# Substitutions at a nanobody interface with a bacterial host attachment protein

The starting design was a 113-residue nanobody (VHH), modelled with its CDR2, CDR3 and framework lying against a helix, a strand and the adjoining loops of a bacterial host attachment protein. All structures and outcomes described here came from computation, and none was measured in an experiment.

Target sequence: MQKKLGIWIDTKHAILVYLFGDDTQVKIFDSDIVTRERIDGEKKSASRFGKQFLNDEKHKEERHAHQVKEFLQLIVSEISDCDTIVVFGPSGMKIQLEKELKAQHELMNKPIAVETTDKMTENQTVAWVKQYFAGHS

Starting nanobody sequence: EVQLVESGGGVVQPGGSLRLSCVASRIDFSEIALAWYRQTPGNQRDWLATISSNDRKIYADSVKGRFTVSRDNAKNTVYLQMNSLRPEDTALYYCRDRQRKYWGQGTLVTVSS

Predicted complex (target, then binder):
Amino acid sequence: MQKKLGIWIDTKHAILVYLFGDDTQVKIFDSDIVTRERIDGEKKSASRFGKQFLNDEKHKEERHAHQVKEFLQLIVSEISDCDTIVVFGPSGMKIQLEKELKAQHELMNKPIAVETTDKMTENQTVAWVKQYFAGHS
Amino acid sequence: EVQLVESGGGVVQPGGSLRLSCVASRIDFSEIALAWYRQTPGNQRDWLATISSNDRKIYADSVKGRFTVSRDNAKNTVYLQMNSLRPEDTALYYCRDRQRKYWGQGTLVTVSS
């Protein structure tokens, strides 16, 4: 029996939908990625230029990179035995996740598709995955 | 309702060790990932380590080699073994359910001579 996995992902969370026969299992992972965080004081100060500004931006970039890495590695580490994967969603995170999946020895030779979609609820995501694999059996 | 309770914090000298525990209740522990964070006053929580439901471990560069995360599914518990502690490790330490946004209340670690 083929095990199928659909992964919806954006910068805020990932929804993993496993299909095995008629059974469906869903796992959801929140990211720690800060995409709209505003630093108090930055809007109050127009003088954040020069070396202090560049150092602050470097630390923000490093934190963001760690948040992305942890999120993607967590998702990959939670993937169990499956035969085919589709990664979908509205953001570039799906491309980064595809790269991480293809780097895994256990997954490198398995079919991995990538599809662009709009933002979805959990119920919409489950329905999309079922429909996707019904059309690609 | 999910509850996460951290314990094992305390005062320790530089170079010392502590083991923190995070006990989870009302949750299917074998199917969740848990992570450790720390926070100092006025700062955001910093991620330290994550342990997946499959016992895979991911560490922040700042603690790799000094901290070890582990889990005991029979006790619904995740541990953080902290070795070679430094004054900059002084913080409130939190555990978190990585599949949902559940946090514990934290346990305080103070490293001072």
């Amino acid at each position: 029996m083929q095990k199928k996995l659909g992964i919806w992902i954006d910068t805020k969370h990932a929804i993993l939908v496993y299909l095995f026969g008629d059974d469906t299992q869903v796992k959801i992972f929140d990211s720690d990625i800060v995409t709209r965080e505003r630093i108090d004081g930055e809007k109050k100060s127009a003088s954040r230029f020069g070396k202090q500004f560049l150092n602050d931006e470097k630390h923000k970039e490093e934190r963001h990179a760690h948040q992305v890495k942890e999120f993607l590695q967590l998702i990959v580490s939670e993937i169990s035995d499956c035969d085919t994967i589709v990664v979908f969603g509205p953001s570039g995170m799906k491309i980064q996740l595809e790269k991480e999946l293809k780097a895994q020895h256990e997954l490198m030779n398995k079919p991995i598709a990538v599809e662009t979609t709009d933002k979805m609820t959990e119920n919409q995501t489950v329905a999309w995955v079922k429909q996707y694999f019904a059309g690609h059996s | 309702e999910v509850q996460l309770v951290e314990s094992g914090g305390g005062v320790v000298q530089p170079g010392g060790s502590l083991r923190l525990s995070c006990v989870a209740s009302r949750i299917d522990f074998s199917e969740i990932a848990l992570a450790w964070y720390r926070q100092t006053p006025g700062n955001q929580r910093d991620w330290l380590a994550t342990i997946s439901s499959n016992d895979r471990k991911i560490y922040a560069d700042s603690v790799k080699g000094r901290f070890t995360v582990s889990r005991d599914n029979a006790k619904n518990t995740v541990y953080l073994q902290m070795n070679s502690l430094r004054p900059e490790d002084t913080a409130l330490y939190y555990c978190r359910d990585r599949q949902r946004k559940y946090w514990g209340q934290g346990t305080l670690v103070t490293v001072s001579s």

Residues are numbered sequentially along each chain, without an antibody numbering scheme. CDR2 followed the target helix. Binder T50 hydrogen-bonded to target E70, binder I58 rested on target Q73 and L74, and binder S52, S53, N54 and R56 gathered around target S77 and E78.

CDR3 met the strand and the loop after it. Binder Q99 lay against target I28 and F29, binder K101 against target D30, and binder R98 reached between strand and helix. Binder R96 and Y37 both engaged target D32. Elsewhere in the framework, Q44, D46 and W47 contacted target E37, R63 and E70, respectively.

Each variant was built from, and compared with, the best design so far, called the template.

## 1. T50K

Replacing T50 in CDR2 with lysine had a strongly negative predicted effect. The threonine had hydrogen-bonded to target E70, whereas the lysine variant could not be placed reliably on the target. A positive charge might seem a natural partner for glutamate, but lysine is much longer than threonine and may not have fitted the space. The starting design remained the template.

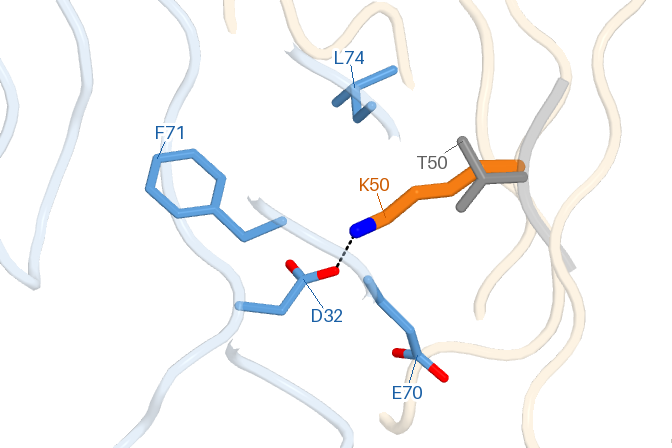
T50K near target D32, E70, F71 and L74, with the old side chain in gray, the new one in orange and target residues in blue. Throughout, dashed lines are the polar contacts of just the one model drawn; the text goes by what most predictions agree on, which may be fewer bonds.

## 2. T50A

Alanine at the same position, T50A, was also strongly negative in the prediction. It removed the hydroxyl that had bonded to target E70, and no dependable binding orientation emerged. Since both a longer and a shorter residue fared badly, the site probably suited threonine's compact, branched and polar side chain. T50 was kept.

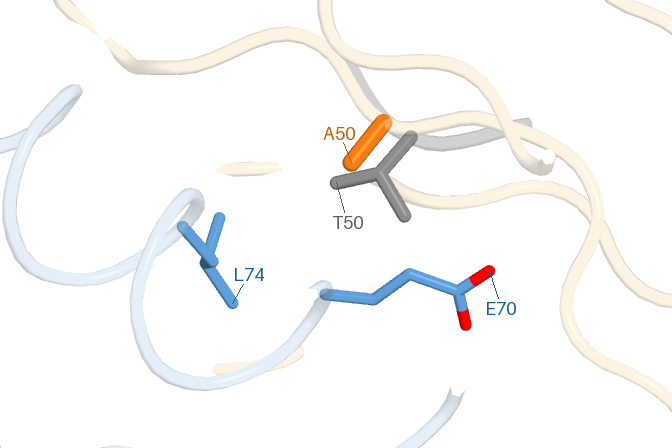
T50A beside target E70 and L74.

## 3. I58L

The CDR2 substitution I58L was predicted to be neutral. Leucine lay against target Q73 and L74 just as isoleucine had, suggesting that this patch of helix accepted either branching pattern in a hydrophobic side chain of this size. The template did not change.

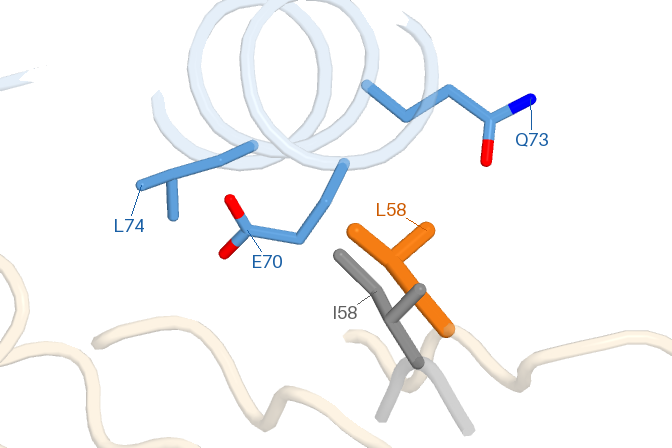
I58L with target E70, Q73 and L74.

## 4. R98H

For R98H in CDR3, the predicted effect was large and negative. Arginine had made a hydrogen bond to the backbone of target D30, a salt bridge with target E70 and a packing contact with target L74. The variant gave no trustworthy model of the complex, perhaps because histidine's short, rigid ring fitted poorly between strand and helix. It was not adopted.

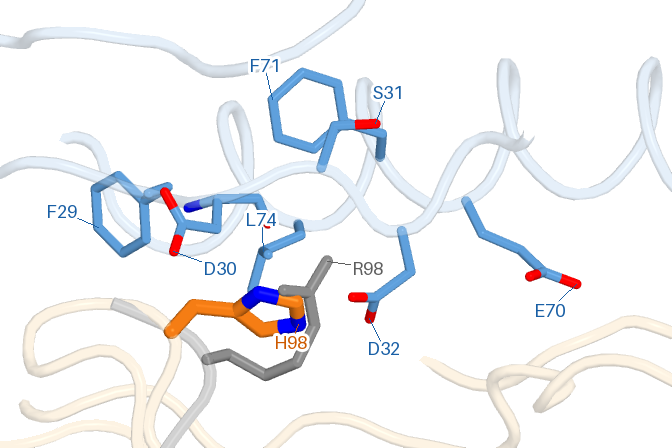
R98H among target F29, D30, S31, D32, E70, F71 and L74.

## 5. I58L and Q99N

Combining I58L in CDR2 with Q99N in CDR3 produced a positive predicted effect. Binder L58 stayed against target Q73 but lost the contact with target L74. Where the glutamine had only rested on target I28 and F29, the asparagine hydrogen-bonded to the I28 backbone while still touching F29.

Because I58L alone had been neutral, Q99N was the likelier source of the gain, although it was never tested alone. A side chain shorter by one carbon may have set the amide at a better distance from the strand. Both substitutions entered the template.

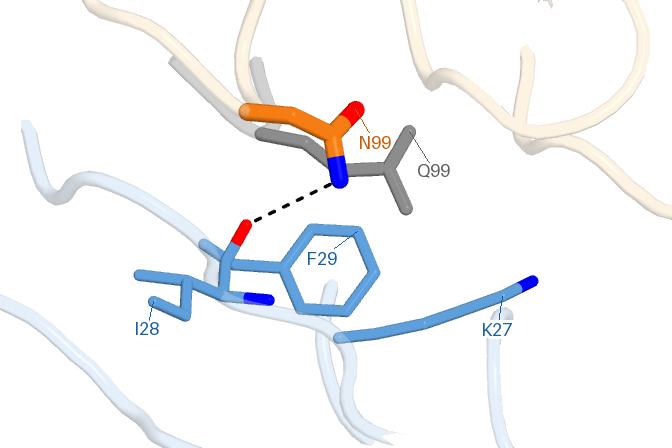
Q99N alongside target K27, I28 and F29.

## 6. E31T and N54T

The pair E31T in CDR1 and N54T in CDR2 had a negative predicted effect. Binder position 31 only grazed target K27 before and after, and binder T54 retained asparagine's hydrogen bond to the backbone of target S77. The contacts therefore did not explain the loss, and neither substitution could be singled out. Both were dropped.

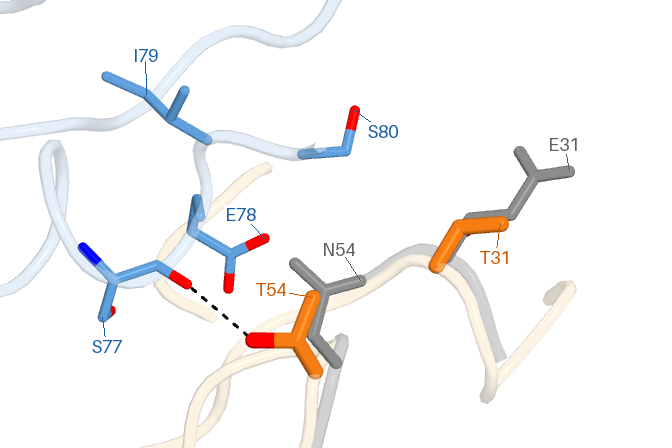
The N54T and E31T variant, shown with target S77, E78, I79 and S80.

## 7. A33S

With A33S in CDR1, the prediction was negative. Alanine had made only marginal contact with target F29, L74 and E78, and serine added a hydrogen bond to E78. One interpretation is that the bond did not repay the cost of taking a hydroxyl out of water and placing it beside two hydrophobic residues. The template retained alanine.

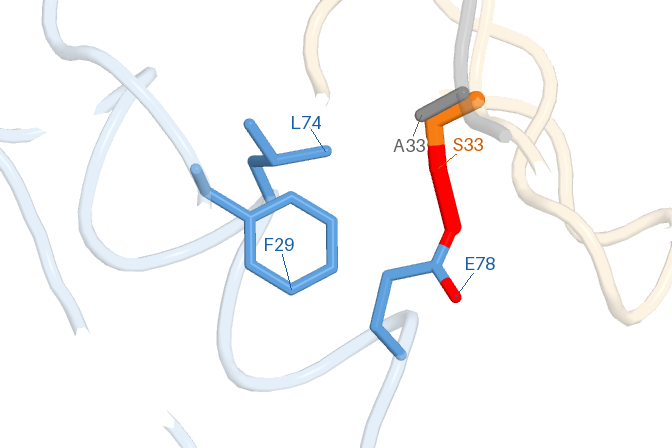
A33S facing target F29, L74 and E78.

## 8. R56D

Reversing a CDR2 charge through R56D had a strongly negative predicted effect. In the template, the arginine lay on target S77 and hydrogen-bonded to the backbone of target I79, but the variant's placement was too uncertain to assign contacts. Aspartate lacks arginine's reach and hydrogen-bond donors, and it may also have been repelled by this acidic face of the target. R56 stayed.

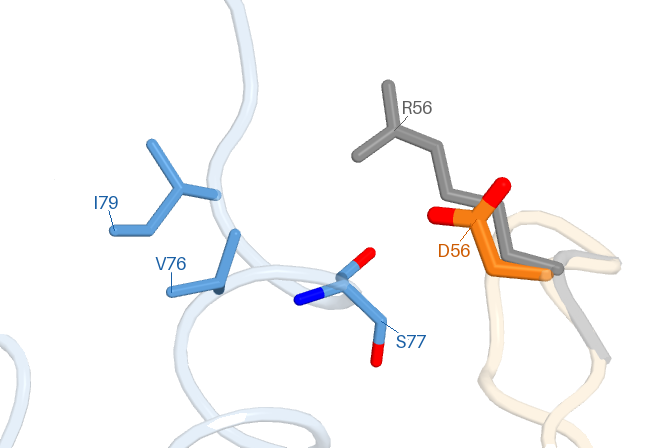
R56D laid onto the earlier design's pose, with target V76, S77 and I79.

## 9. N54L

Introducing leucine into CDR2 through N54L had a positive predicted effect. Asparagine's hydrogen bond to the backbone of target S77 gave way to packing against target E78, I79 and S80. The end of the helix and the following loop apparently rewarded nonpolar coverage more than a hydrogen bond that water could also supply. This variant became the template.

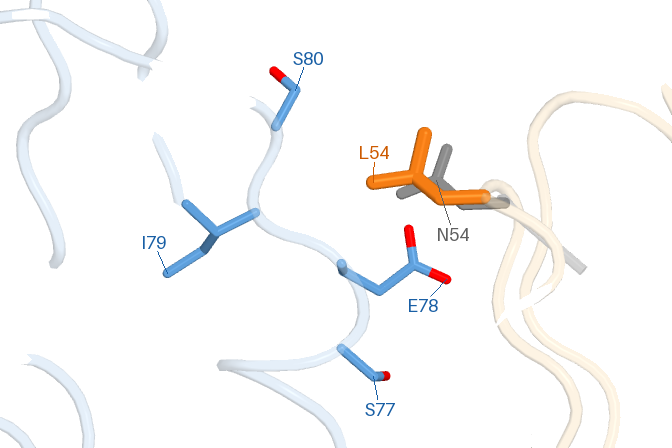
N54L next to target S77, E78, I79 and S80.

## 10. A33K

The predicted effect of A33K in CDR1 was strongly negative. Alanine had sat just within reach of target F29, L74 and E78, and with lysine no reliable arrangement of the complex was found. Although lysine could in principle pair with that glutamate, it probably brought too much bulk and charge to a partly hydrophobic site. Together with A33S, this suggested a preference for a small nonpolar residue, and alanine remained.

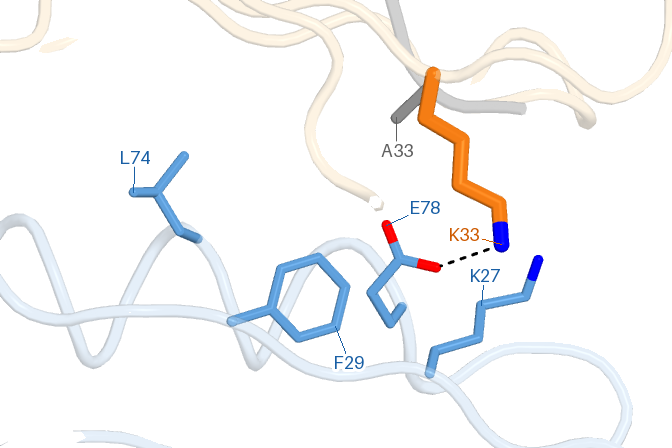
A33K with target K27, F29, L74 and E78.

## 11. R98E

The CDR3 charge reversal R98E left the prediction essentially unchanged. Glutamate still touched target L74 but lost arginine's bonds to target D30 and E70. In the framework, Y37 lost its hydrogen bond and packing with target D32, and W47 no longer rested on target E70.

Meanwhile, binder N99 gained a backbone-to-backbone hydrogen bond with target D30, and binder R100 gained packing and a salt bridge with the same aspartate. These new CDR3 contacts plausibly offset the losses, so a neutral outcome concealed a rearranged interface. The template kept R98.

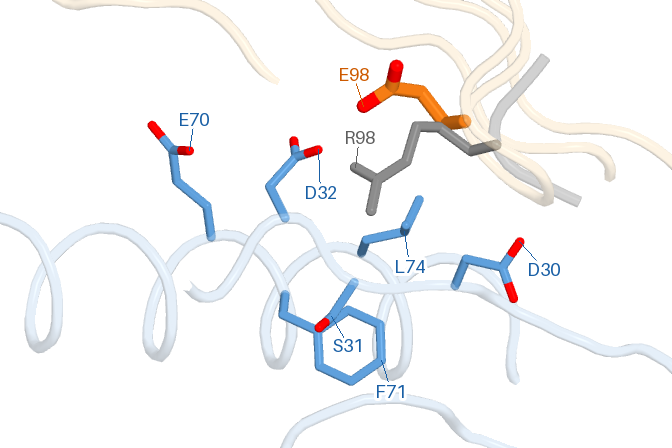
R98E among target D30, S31, D32, E70, F71 and L74.

## 12. R98H

Repeated on the template that now carried N54L, I58L and Q99N, R98H again had a strongly negative predicted effect. Histidine touched target L74 but made neither of arginine's bonds to target D30 and E70, and binder Y37 lost its packing on target D32. Unlike glutamate, histidine brought no compensating contacts elsewhere, which may explain the difference between them. The variant was set aside.

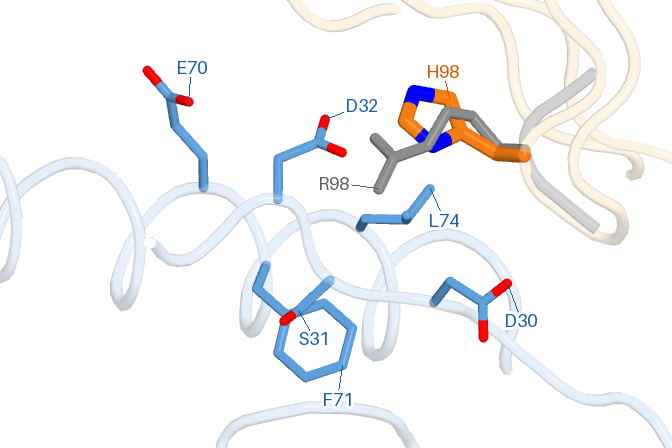
R98H with target D30, S31, D32, E70, F71 and L74.

## 13. K101G

Removing a CDR3 side chain with K101G gave a positive predicted effect. Lysine had leaned on target D30, whereas glycine scarcely reached it, so the contacts at this position did not account for the gain. Glycine allows backbone conformations that other residues disfavor and may have let the loop settle better against the strand. K101G was carried forward.

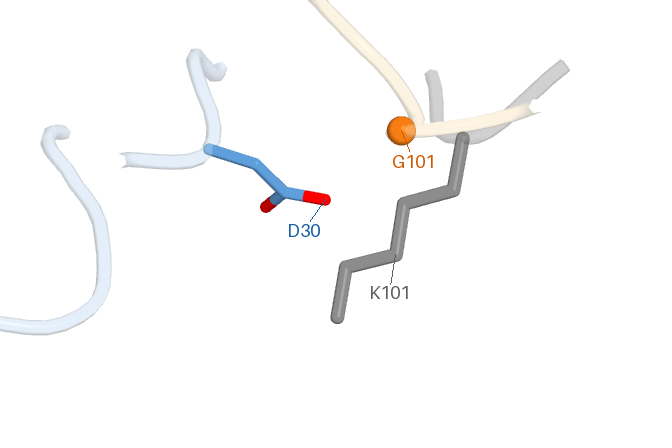
K101G beside target D30.

## 14. K57A

K57A in CDR2 made no appreciable difference to the prediction. Neither lysine nor alanine held a consistent contact with the target, which suggested that this side chain lay outside the interface. The neighboring binder residue L58 gained a contact with target S77, without evident benefit. The template was left as it was.

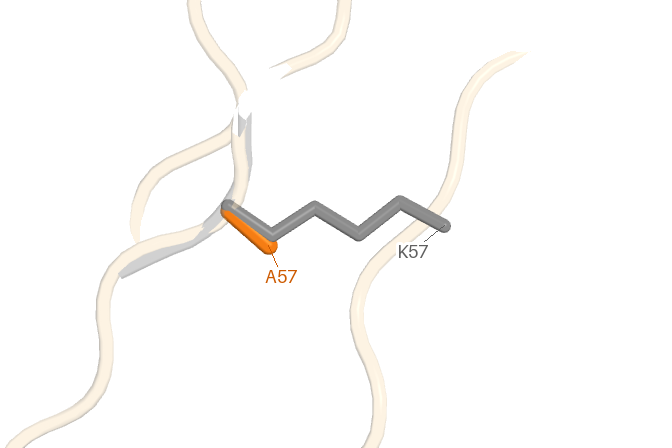
K57A, with no target residue near enough to be drawn.

## 15. T50D and R98H

Together, T50D in CDR2 and R98H in CDR3 had a large negative predicted effect. In this template, binder T50 only brushed target E70 and L74. Binder R98 hydrogen-bonded to the backbone of target D30, formed salt bridges with target D32 and E70, and lay against target L74.

The variant could not be positioned with confidence. R98H had been very damaging alone on earlier templates and could have sufficed here. An aspartate near target E70 might have added repulsion, but its share could not be separated. Neither substitution was retained.

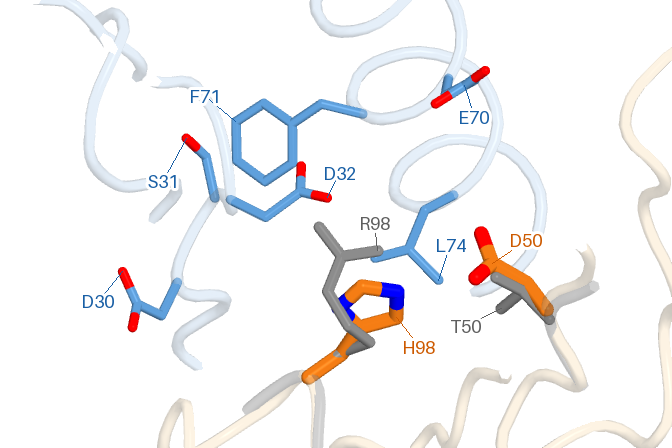
R98H and T50D near target D30, S31, D32, E70, F71 and L74.

## 16. L34I

The prediction for L34I in CDR1 was neutral. Neither isomer made lasting contact with the target, as expected for a position that usually points into the nanobody core. The template's salt bridge between binder E31 and target K27 disappeared at no clear cost. The substitution was not taken up.

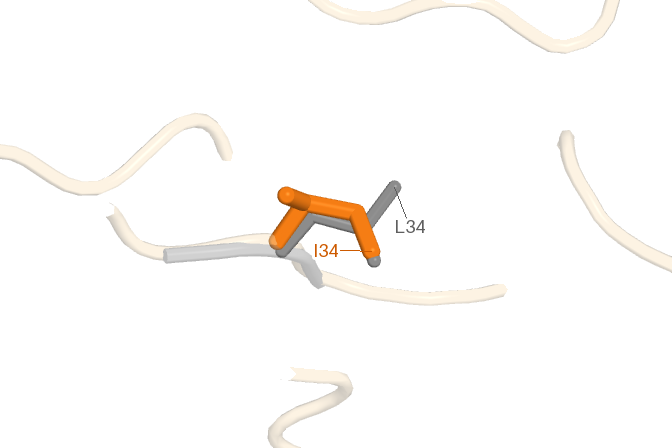
L34I, with no target residue close enough to appear.

## 17. I32L

Exchanging isomers in CDR1 with I32L likewise had a neutral predicted effect. Isoleucine had lightly touched target E78, while leucine had no persistent target contact. The salt bridge from binder E31 to target K27 was lost again, suggesting that it contributed little. The template stood.

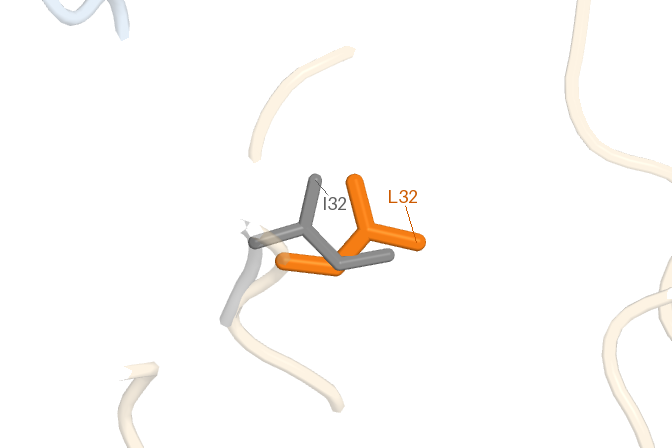
I32L, with no target residue within drawing range.

## The final design

The best design was the variant from step 13, carrying N54L, I58L, Q99N and K101G. Relative to the start, their combined predicted effect was strongly positive, and the interface was modelled with confidence.

Final nanobody sequence: EVQLVESGGGVVQPGGSLRLSCVASRIDFSEIALAWYRQTPGNQRDWLATISSLDRKLYADSVKGRFTVSRDNAKNTVYLQMNSLRPEDTALYYCRDRNRGYWGQGTLVTVSS

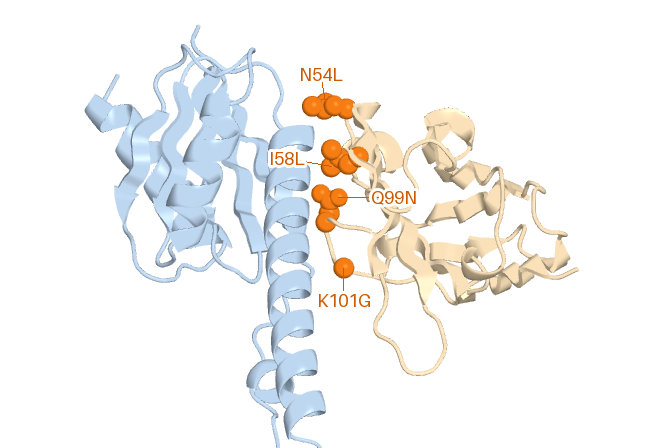
The whole final complex, with the target in pale blue, the binder in pale orange and the side chains that differ from the start as orange spheres.

## What the predictions favored against this target

The predictions favored a binder that met the target's acidic residues and exposed backbone with well-placed polar groups. In CDR3, arginine at position 98 linked target D30, D32, E70 and L74, while asparagine at 99 bonded to the backbone of target I28 and rested on target F29. Glycine was preferred to lysine at binder position 101. Binder Y37 and R96 held target D32, binder residues 44 to 46 engaged target R63, and binder W47 covered target E70, although none of these was varied.

Along the helix and the loop beyond it, the favored CDR2 had threonine at 50, leucine at 54 against target E78 and S80, and arginine at 56 reaching the backbone of target S77 and I79. Either leucine or isoleucine served at binder position 58, against target Q73. The unvaried binder serines S52 and S53 supplied hydrogen bonds to target S77 and E78, and alanine was the preferred residue at position 33 in CDR1.

The substitutions to avoid, according to the predictions, were lysine or alanine at binder position 50, serine or lysine at 33, aspartate at 56, histidine at 98, and the E31T and N54T pair. Placing lysine near a target glutamate did not improve predicted binding, and the changes at the peripheral binder positions 32, 34 and 57 offered no gain. Size and fit appeared to matter at least as much as matching charges or adding hydrogen bonds.